# Nanobody design review: a Shimia DUF1127 protein

The target is a DUF1127 domain-containing protein from unclassified Shimia.

Target sequence: MAYAANSAPVAAPKASGFSAFIANLAERLRQYRVYRETYNELSALSDRELNDLGLSRSMIRRLAIEASQDA

Starting nanobody, numbered sequentially along the chain: QVQLQESGGGLVQAGGSLRLSCAASGNLSSVLYMGWYRQAPGKEREFVASITVRGFTNYADSVKGRFTISRDNAKNTVYLQMNSLKPEDTAVYYCAVILFRHGRRRRLVRYWGQGTQVTVSS

Modelled complex:
Amino acid sequence: MAYAANSAPVAAPKASGFSAFIANLAERLRQYRVYRETYNELSALSDRELNDLGLSRSMIRRLAIEASQDA
Amino acid sequence: QVQLQESGGGLVQAGGSLRLSCAASGNLSSVLYMGWYRQAPGKEREFVASITVRGFTNYADSVKGRFTISRDNAKNTVYLQMNSLKPEDTAVYYCAVILFRHGRRRRLVRYWGQGTQVTVSS
């Protein structure tokens, strides 16, 4: 029976590189979800509601981007 | 869950300047922006200025060129520098923070400060 001698000591950080890739992808998906939620909520407001908040409709995308990066 | 503490109001002659401060504390992780509103006697509260977390500003037309909003992210504090003051600027000035609450229902929430009186005499 072959024993674990064929298990190489991991010199390549492939597992850590893959873990970092997965963590980066997960972070980007989280950011997109925050962006989408913020954009949708602000877009659903009426022009009057936006004016009450001191916003124009043109600011919605900027705010959603900022929320996704700061969340 | 968010507390706002305003300061810097007072009496000033027309043409003068004041600097308002608003320190925010509590759960600020979902803040979209902070701003200033004002309410003169017998009038509705109106927007004055706002600043996003990353520093983009917006101003009411009546104050553009005279007022400047800024922030100190480390202190979670926003400032309103008010120059060339006019009697028409007389009002109670309120700080506001607008945040997006996450959870089962995701909604915008606005918290107000207690207000600080600004009086501009002619």
């Amino acid at each position: 029976m072959a024993y674990a001698a064929n298990s190489a000591p991991v010199a390549a950080p492939k597992a850590s590189g893959f873990s970092a890739f997965i963590a980066n992808l997960a972070e980007r998906l989280r950011q997109y979800r925050v962006y989408r939620e913020t954009y949708n909520e602000l877009s659903a407001l009426s022009d009057r509601e936006l004016n009450d908040l001191g916003l124009s409709r043109s600011m919605i995308r900027r705010l959603a981007i900022e929320a996704s990066q700061d969340a | 869950q968010v507390q706002l503490q305003e300061s810097g109001g007072g009496l000033v002659q027309a043409g003068g300047s004041l600097r308002l401060s608003c320190a925010a504390s509590g759960n600020l992780s979902s803040v979209l922006y902070m701003g200033w509103y004002r309410q003169a006697p017998g009038k509705e509260r109106e927007f004055v200025a706002s600043i996003t977390v990353r520093g983009f500003t917006n101003y009411a037309d009546s104050v553009k060129g005279r007022f400047t909003i800024s922030r100190d992210n480390a202190k979670n504090t926003v400032y309103l520098q008010m120059n060339s003051l006019k009697p028409e600027d007389t009002a109670v000035y309120y700080c506001a923070v607008i945040l997006f609450r996450h959870g089962r229902r995701r909604r915008l929430v606005r918290y107000w400060g207690q207000g600080t009186q600004v009086t501009v005499s002619s």

Every structure and every effect on binding described here is a computed prediction, not a measurement.

## CDR3 and the tip of CDR2

Trial 1 makes the substitution Arg106Thr in CDR3. Predicted affinity shows no real departure from the template, meaning the best design so far, here the starting nanobody. Arg106 forms a salt bridge with target Glu37, whereas threonine only grazes target Glu37 and Glu41. The bridge appears dispensable, although new packing by binder Leu32, Val53 and Ile98 may compensate. The substitution is not kept.

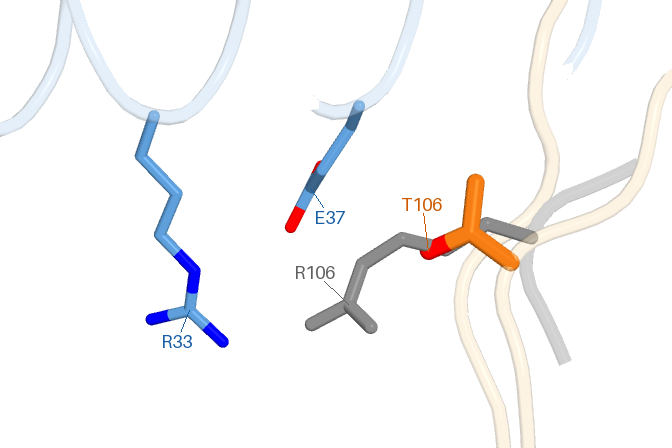
Arg106Thr beside target Arg33 and Glu37, with the old side chain gray, the new one orange and target residues blue. Dashes in these pictures mark polar contacts in a single prediction; the text follows the consensus of the predictions, so the two can differ.

With Arg54Tyr + Arg106Tyr applied in trial 2, binding is predicted to be reduced. In the template, these arginines pair with target Asp70 and Glu37, respectively. Neither tyrosine can be placed reliably. Removing two positive charges opposite an acidic surface is a plausible cost, but this trial cannot apportion it.

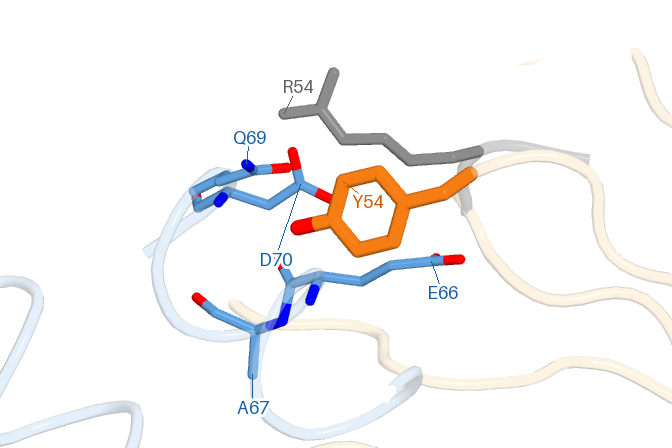
Arg54Tyr, with the variant laid onto the template's pose, near target Glu66, Ala67, Gln69 and Asp70.

In trial 3, Leu108Asn destabilizes the modelled complex. Leu108, in CDR3, rests against target Leu42, while the position of the asparagine is uncertain. A polar amide is probably a poor partner for this hydrophobic part of a target helix.

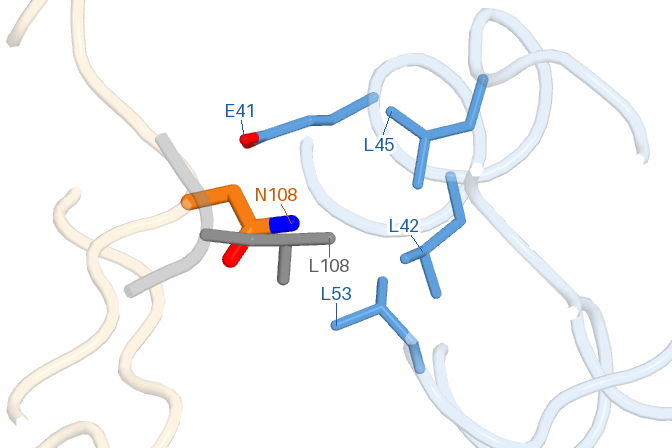
Leu108Asn among target Glu41, Leu42, Leu45 and Leu53.

Arg54Tyr alone, in trial 4, is predicted to reduce affinity compared with the template. In CDR2, Arg54 lies against target Glu66 and Gln69, hydrogen-bonds to both (to Glu66 through its own backbone) and forms a salt bridge with Asp70. The variant has no dependable pose, but this substitution does harm without any change at binder position 106.

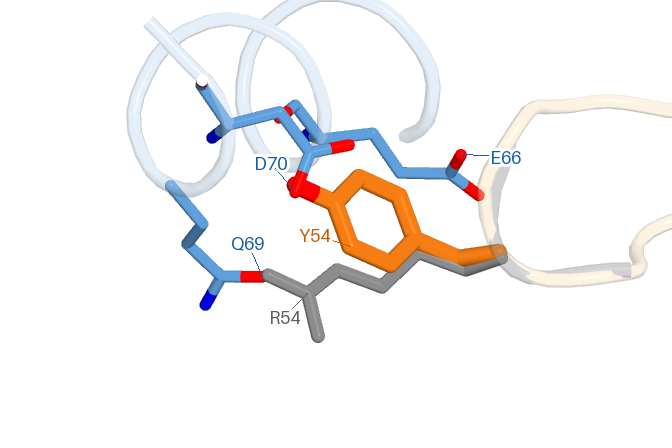
Arg54Tyr overlaid on the template's pose, with target Glu66, Gln69 and Asp70.

The predicted verdict on Arg54Lys, in trial 5, is steady binding. Lysine keeps the hydrogen bonds to target Glu66 and Gln69 but loses the salt bridge to Asp70. A flexible, positive side chain near this acidic patch may therefore matter more than that particular bridge. The template keeps arginine.

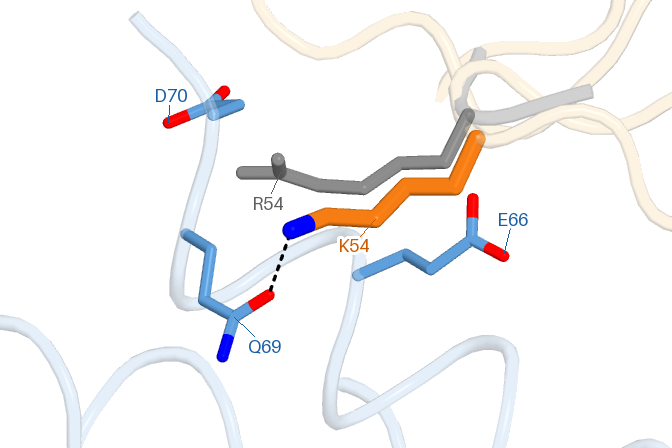
Arg54Lys facing target Glu66, Gln69 and Asp70.

## CDR1 and CDR2 against the target's loop and C-terminal helix

Tyr33Arg, in trial 6, is expected to come out behind the template. Tyr33, in CDR1, packs against target Leu55 and hydrogen-bonds to the backbone of target Leu53. The arginine's placement is unresolved, but a charged group likely suits these leucines less well than an aromatic ring.

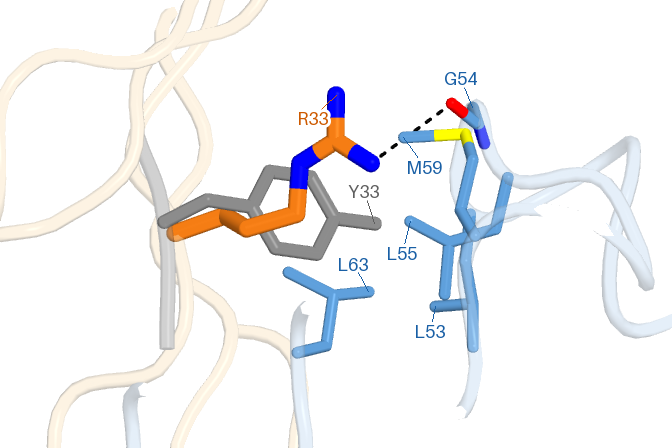
Tyr33Arg near target Leu53, Gly54, Leu55, Met59 and Leu63.

For Thr52His, in trial 7, computed affinity declines from the template. Thr52, in CDR2, touches target Leu63 and Glu66 and hydrogen-bonds to the latter. No trustworthy pose emerges for histidine, whose ring may be too large for a site that accommodates a small hydroxyl-bearing side chain.

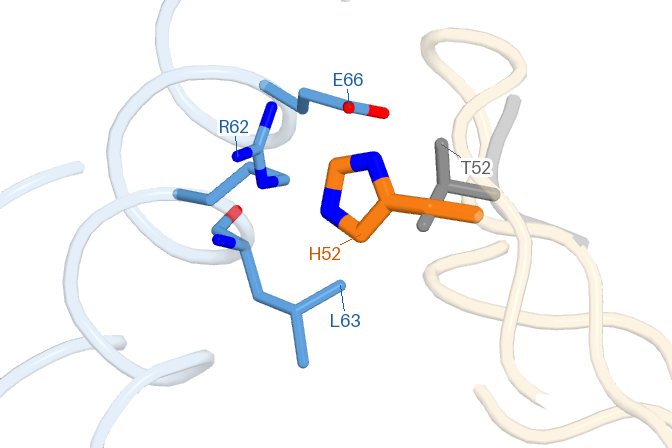
Thr52His laid onto the template's pose, beside target Arg62, Leu63 and Glu66.

With Tyr33Phe applied in trial 8, predicted binding is enhanced. Removing the hydroxyl gives up the hydrogen bond to target Leu53, but the ring now reaches target Leu63 as well as Leu55. Binder Arg110 also loses its hydrogen bond to the backbone of target Asp52. Nonpolar packing between the leucines apparently outweighs both losses, and this variant becomes the template.

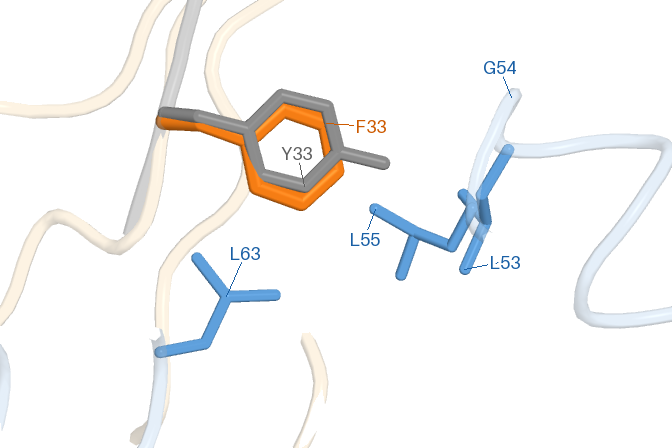
Tyr33Phe with target Leu53, Gly54, Leu55 and Leu63.

Trial 9 repeats Arg54Tyr on the Phe33 template, where it destabilizes the predicted complex. Tyrosine lies along target Glu66, Gln69 and Asp70 and hydrogen-bonds to the Asp70 backbone, but the salt bridge is gone. These neutral contacts seem unable to replace the positive charge.

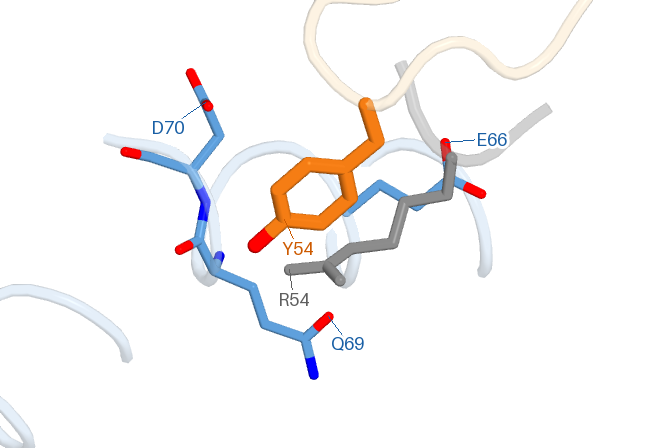
Arg54Tyr alongside target Glu66, Gln69 and Asp70.

Phe33Tyr + Arg54Pro, in trial 10, is predicted to reduce affinity sharply. Neither new residue is placed with confidence. The pair undoes the gain at binder position 33 and removes the charge facing target Asp70, and proline lacks the backbone NH that could bond to target Glu66. Its own share of the loss is not isolated.

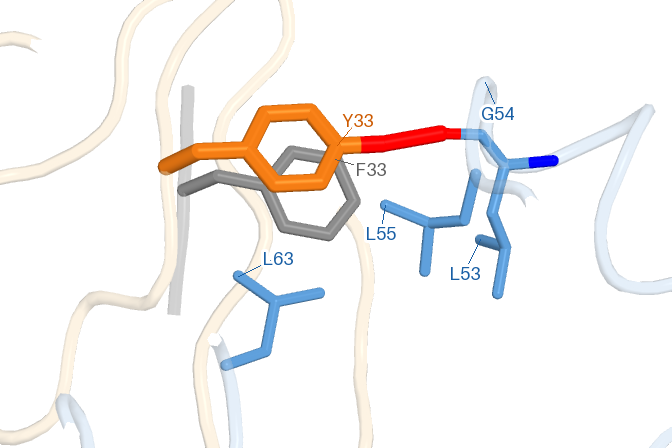
Phe33Tyr beside target Leu53, Gly54, Leu55 and Leu63.

For Val53His in trial 11, the computed verdict is steady binding. Binder Val53 only brushes target Glu66 and Asp70. Histidine packs against that aspartate, while binder Thr52 loses contact with target Leu63. There seems to be room here for a larger side chain, but with no clear benefit the template stays as it is.

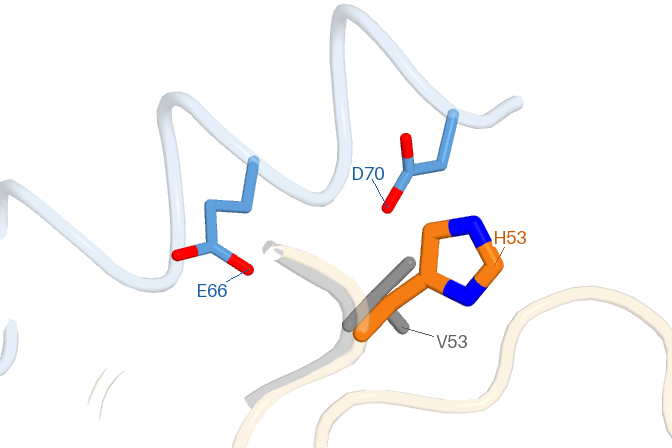
Val53His next to target Glu66 and Asp70.

Phe33Ser + Arg54Tyr, in trial 12, is expected to fall behind the template. Serine trades packing on target Leu55 and Leu63 for a hydrogen bond to the Leu53 backbone. Tyrosine lies against target Arg62, Leu63 and Glu66, with no bridge to Asp70. The binder shifts, rearranging its framework contacts and breaking the hydrogen bond from its Thr52 to target Glu66. Since Arg54Tyr is unfavorable alone, the effect of serine remains unknown.

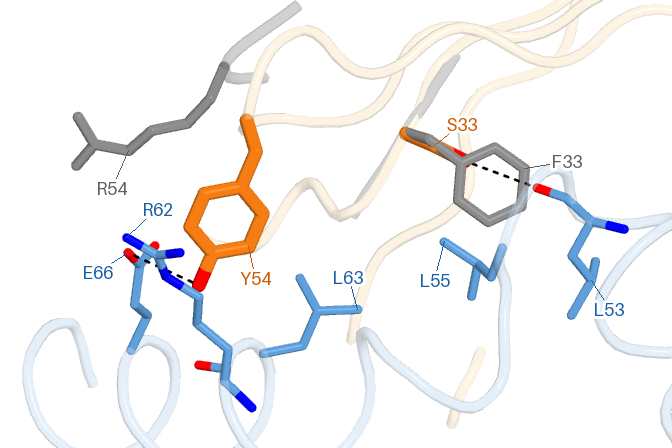
Phe33Ser + Arg54Tyr, with the old binder laid onto the new pose, near target Leu53, Leu55, Arg62, Leu63 and Glu66.

Leu32Tyr, in trial 13, brings a steep decline in predicted affinity. Leu32, in CDR1, sits against target Thr38, and the variant yields no reliable pose. The longer, rigid ring may not fit between the target's helices, though no contacts are available to confirm this.

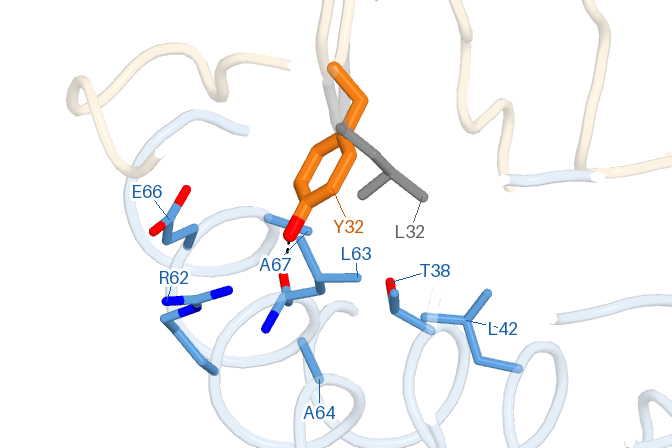
Leu32Tyr amid target residues including Thr38, Leu42, Leu63 and Ala67.

With Val53Arg applied in trial 14, modelled binding is maintained. Arginine turns valine's marginal contact into packing and a salt bridge with target Asp70. Binder Arg54 already pairs with that aspartate in the template, so a second cation may add little. The substitution is not carried forward.

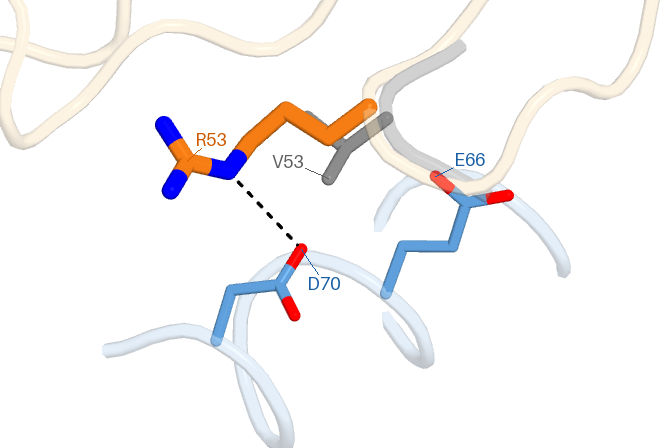
Val53Arg opposite target Glu66 and Asp70.

## The CDR2 edge and CDR3 around target Glu37

In trial 15, Val53Pro + Arg106Pro stabilizes the predicted complex, and both substitutions enter the template. Pro53, like valine, hardly reaches the target. Pro106 packs against target Glu37, whereas Arg106 has no persistent contact in the preceding template. Binder His102 gains contact with target Val34, and binder Thr52 loses target Leu63. The prolines may stiffen their loops in useful shapes, but neither can be credited alone.

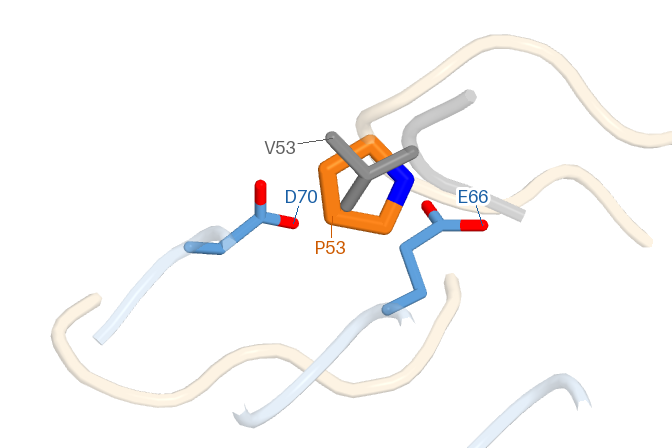
Val53Pro near target Glu66 and Asp70.

His102Lys + Gly103Arg, in trial 16, is predicted to reduce affinity greatly. Lysine keeps the contact with target Val34 but loses histidine's hydrogen bond to target Glu37. Gly103 skims that glutamate, while arginine finds no lasting partner. The lost bond or the lost glycine flexibility could be responsible. A new salt bridge from binder Arg105 to target Glu41 does not rescue the pair.

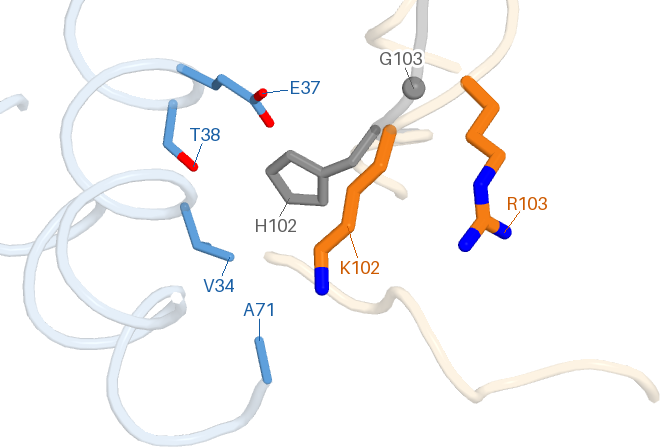
His102Lys + Gly103Arg with target Val34, Glu37, Thr38 and Ala71.

The predicted verdict on Phe100Met, in trial 17, is improved binding, and Met100 joins the template. Both side chains pack against target Glu37, Thr38 and Glu41, so the contacts do not explain the gain. Flexible methionine may follow the helix surface more closely than a flat ring.

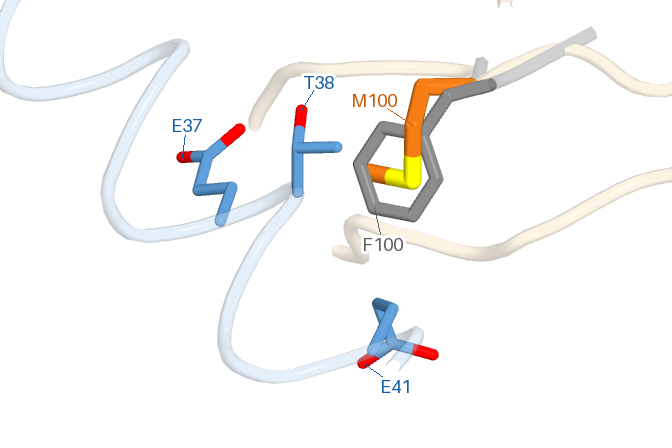
Phe100Met against target Glu37, Thr38 and Glu41.

## CDR2 along target Arg62 to Asp70

Phe56Tyr, in trial 18, is expected to come out level with the template. Either ring rests on target Arg62, and the added hydroxyl makes no hydrogen bond to the target, perhaps because it faces solvent. The binder keeps Phe56.

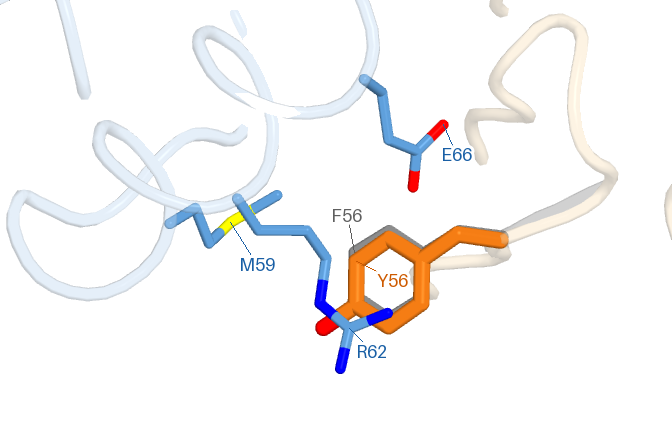
Phe56Tyr beside target Met59, Arg62 and Glu66.

For Arg54Trp, in trial 19, computed affinity falls far below the template's. Tryptophan spreads over target Leu63, Glu66, Ala67 and Asp70, giving up the Asp70 salt bridge and a hydrogen bond to the Gln69 backbone. Binder Thr52 loses its bond to target Glu66, and binder Tyr37 switches from target Leu53 to Asp52. Beyond removing the charge, the bulky ring appears to disturb the wider interface.

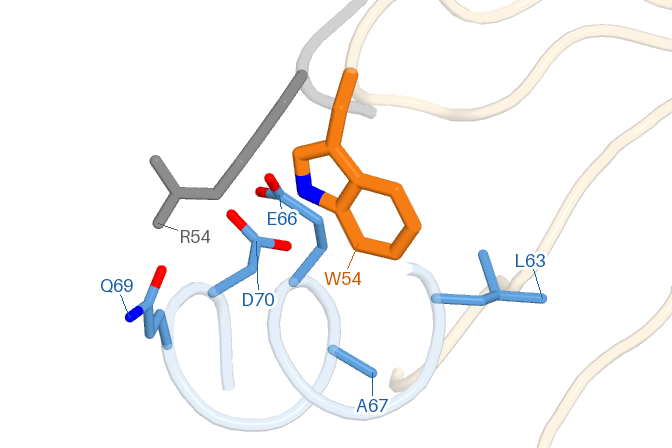
Arg54Trp with target Leu63, Glu66, Ala67, Gln69 and Asp70.

## The whole interface

The best design comes from trial 17 and carries Tyr33Phe + Val53Pro + Phe100Met + Arg106Pro. It is predicted to bind far better than the starting nanobody, and its interface is modelled with confidence.

Final sequence: QVQLQESGGGLVQAGGSLRLSCAASGNLSSVLFMGWYRQAPGKEREFVASITPRGFTNYADSVKGRFTISRDNAKNTVYLQMNSLKPEDTAVYYCAVILMRHGRRPRLVRYWGQGTQVTVSS

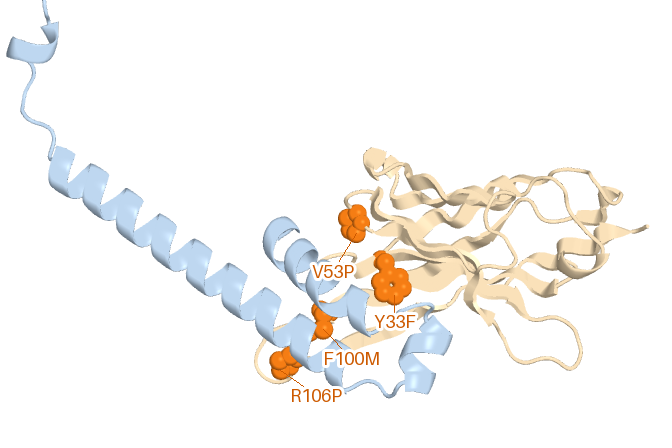
The final complex, with the target pale blue, the binder pale orange and side chains that differ from the start as orange spheres.

The predictions favor nonpolar side chains against the target's leucines: binder Phe33 on target Leu55 and Leu63, binder Leu32 on target Thr38 and Leu42, and binder Leu108 on target Leu42 and Leu45. Binder Tyr37, Phe47, Asn58 and Ile98 hold the target's Leu53–Gly54 loop, though no trial varies them.

Along the target's acidic Glu66–Asp70 stretch, the predictions favor a small hydrogen-bonding threonine at binder position 52 and arginine or lysine at 54. Position 53 is tolerant, and 56 accepts phenylalanine or tyrosine. Around target Glu37, they favor binder Met100 and an intact His102–Gly103, with Pro106 supported only in combination with Pro53.

They disfavor aromatic rings at binder positions 32, 52 and 54, arginine at 33 and a polar amide at 108. Extra salt bridges or broader contact do not by themselves improve predicted binding, so each side chain is best matched to its own patch in size and polarity.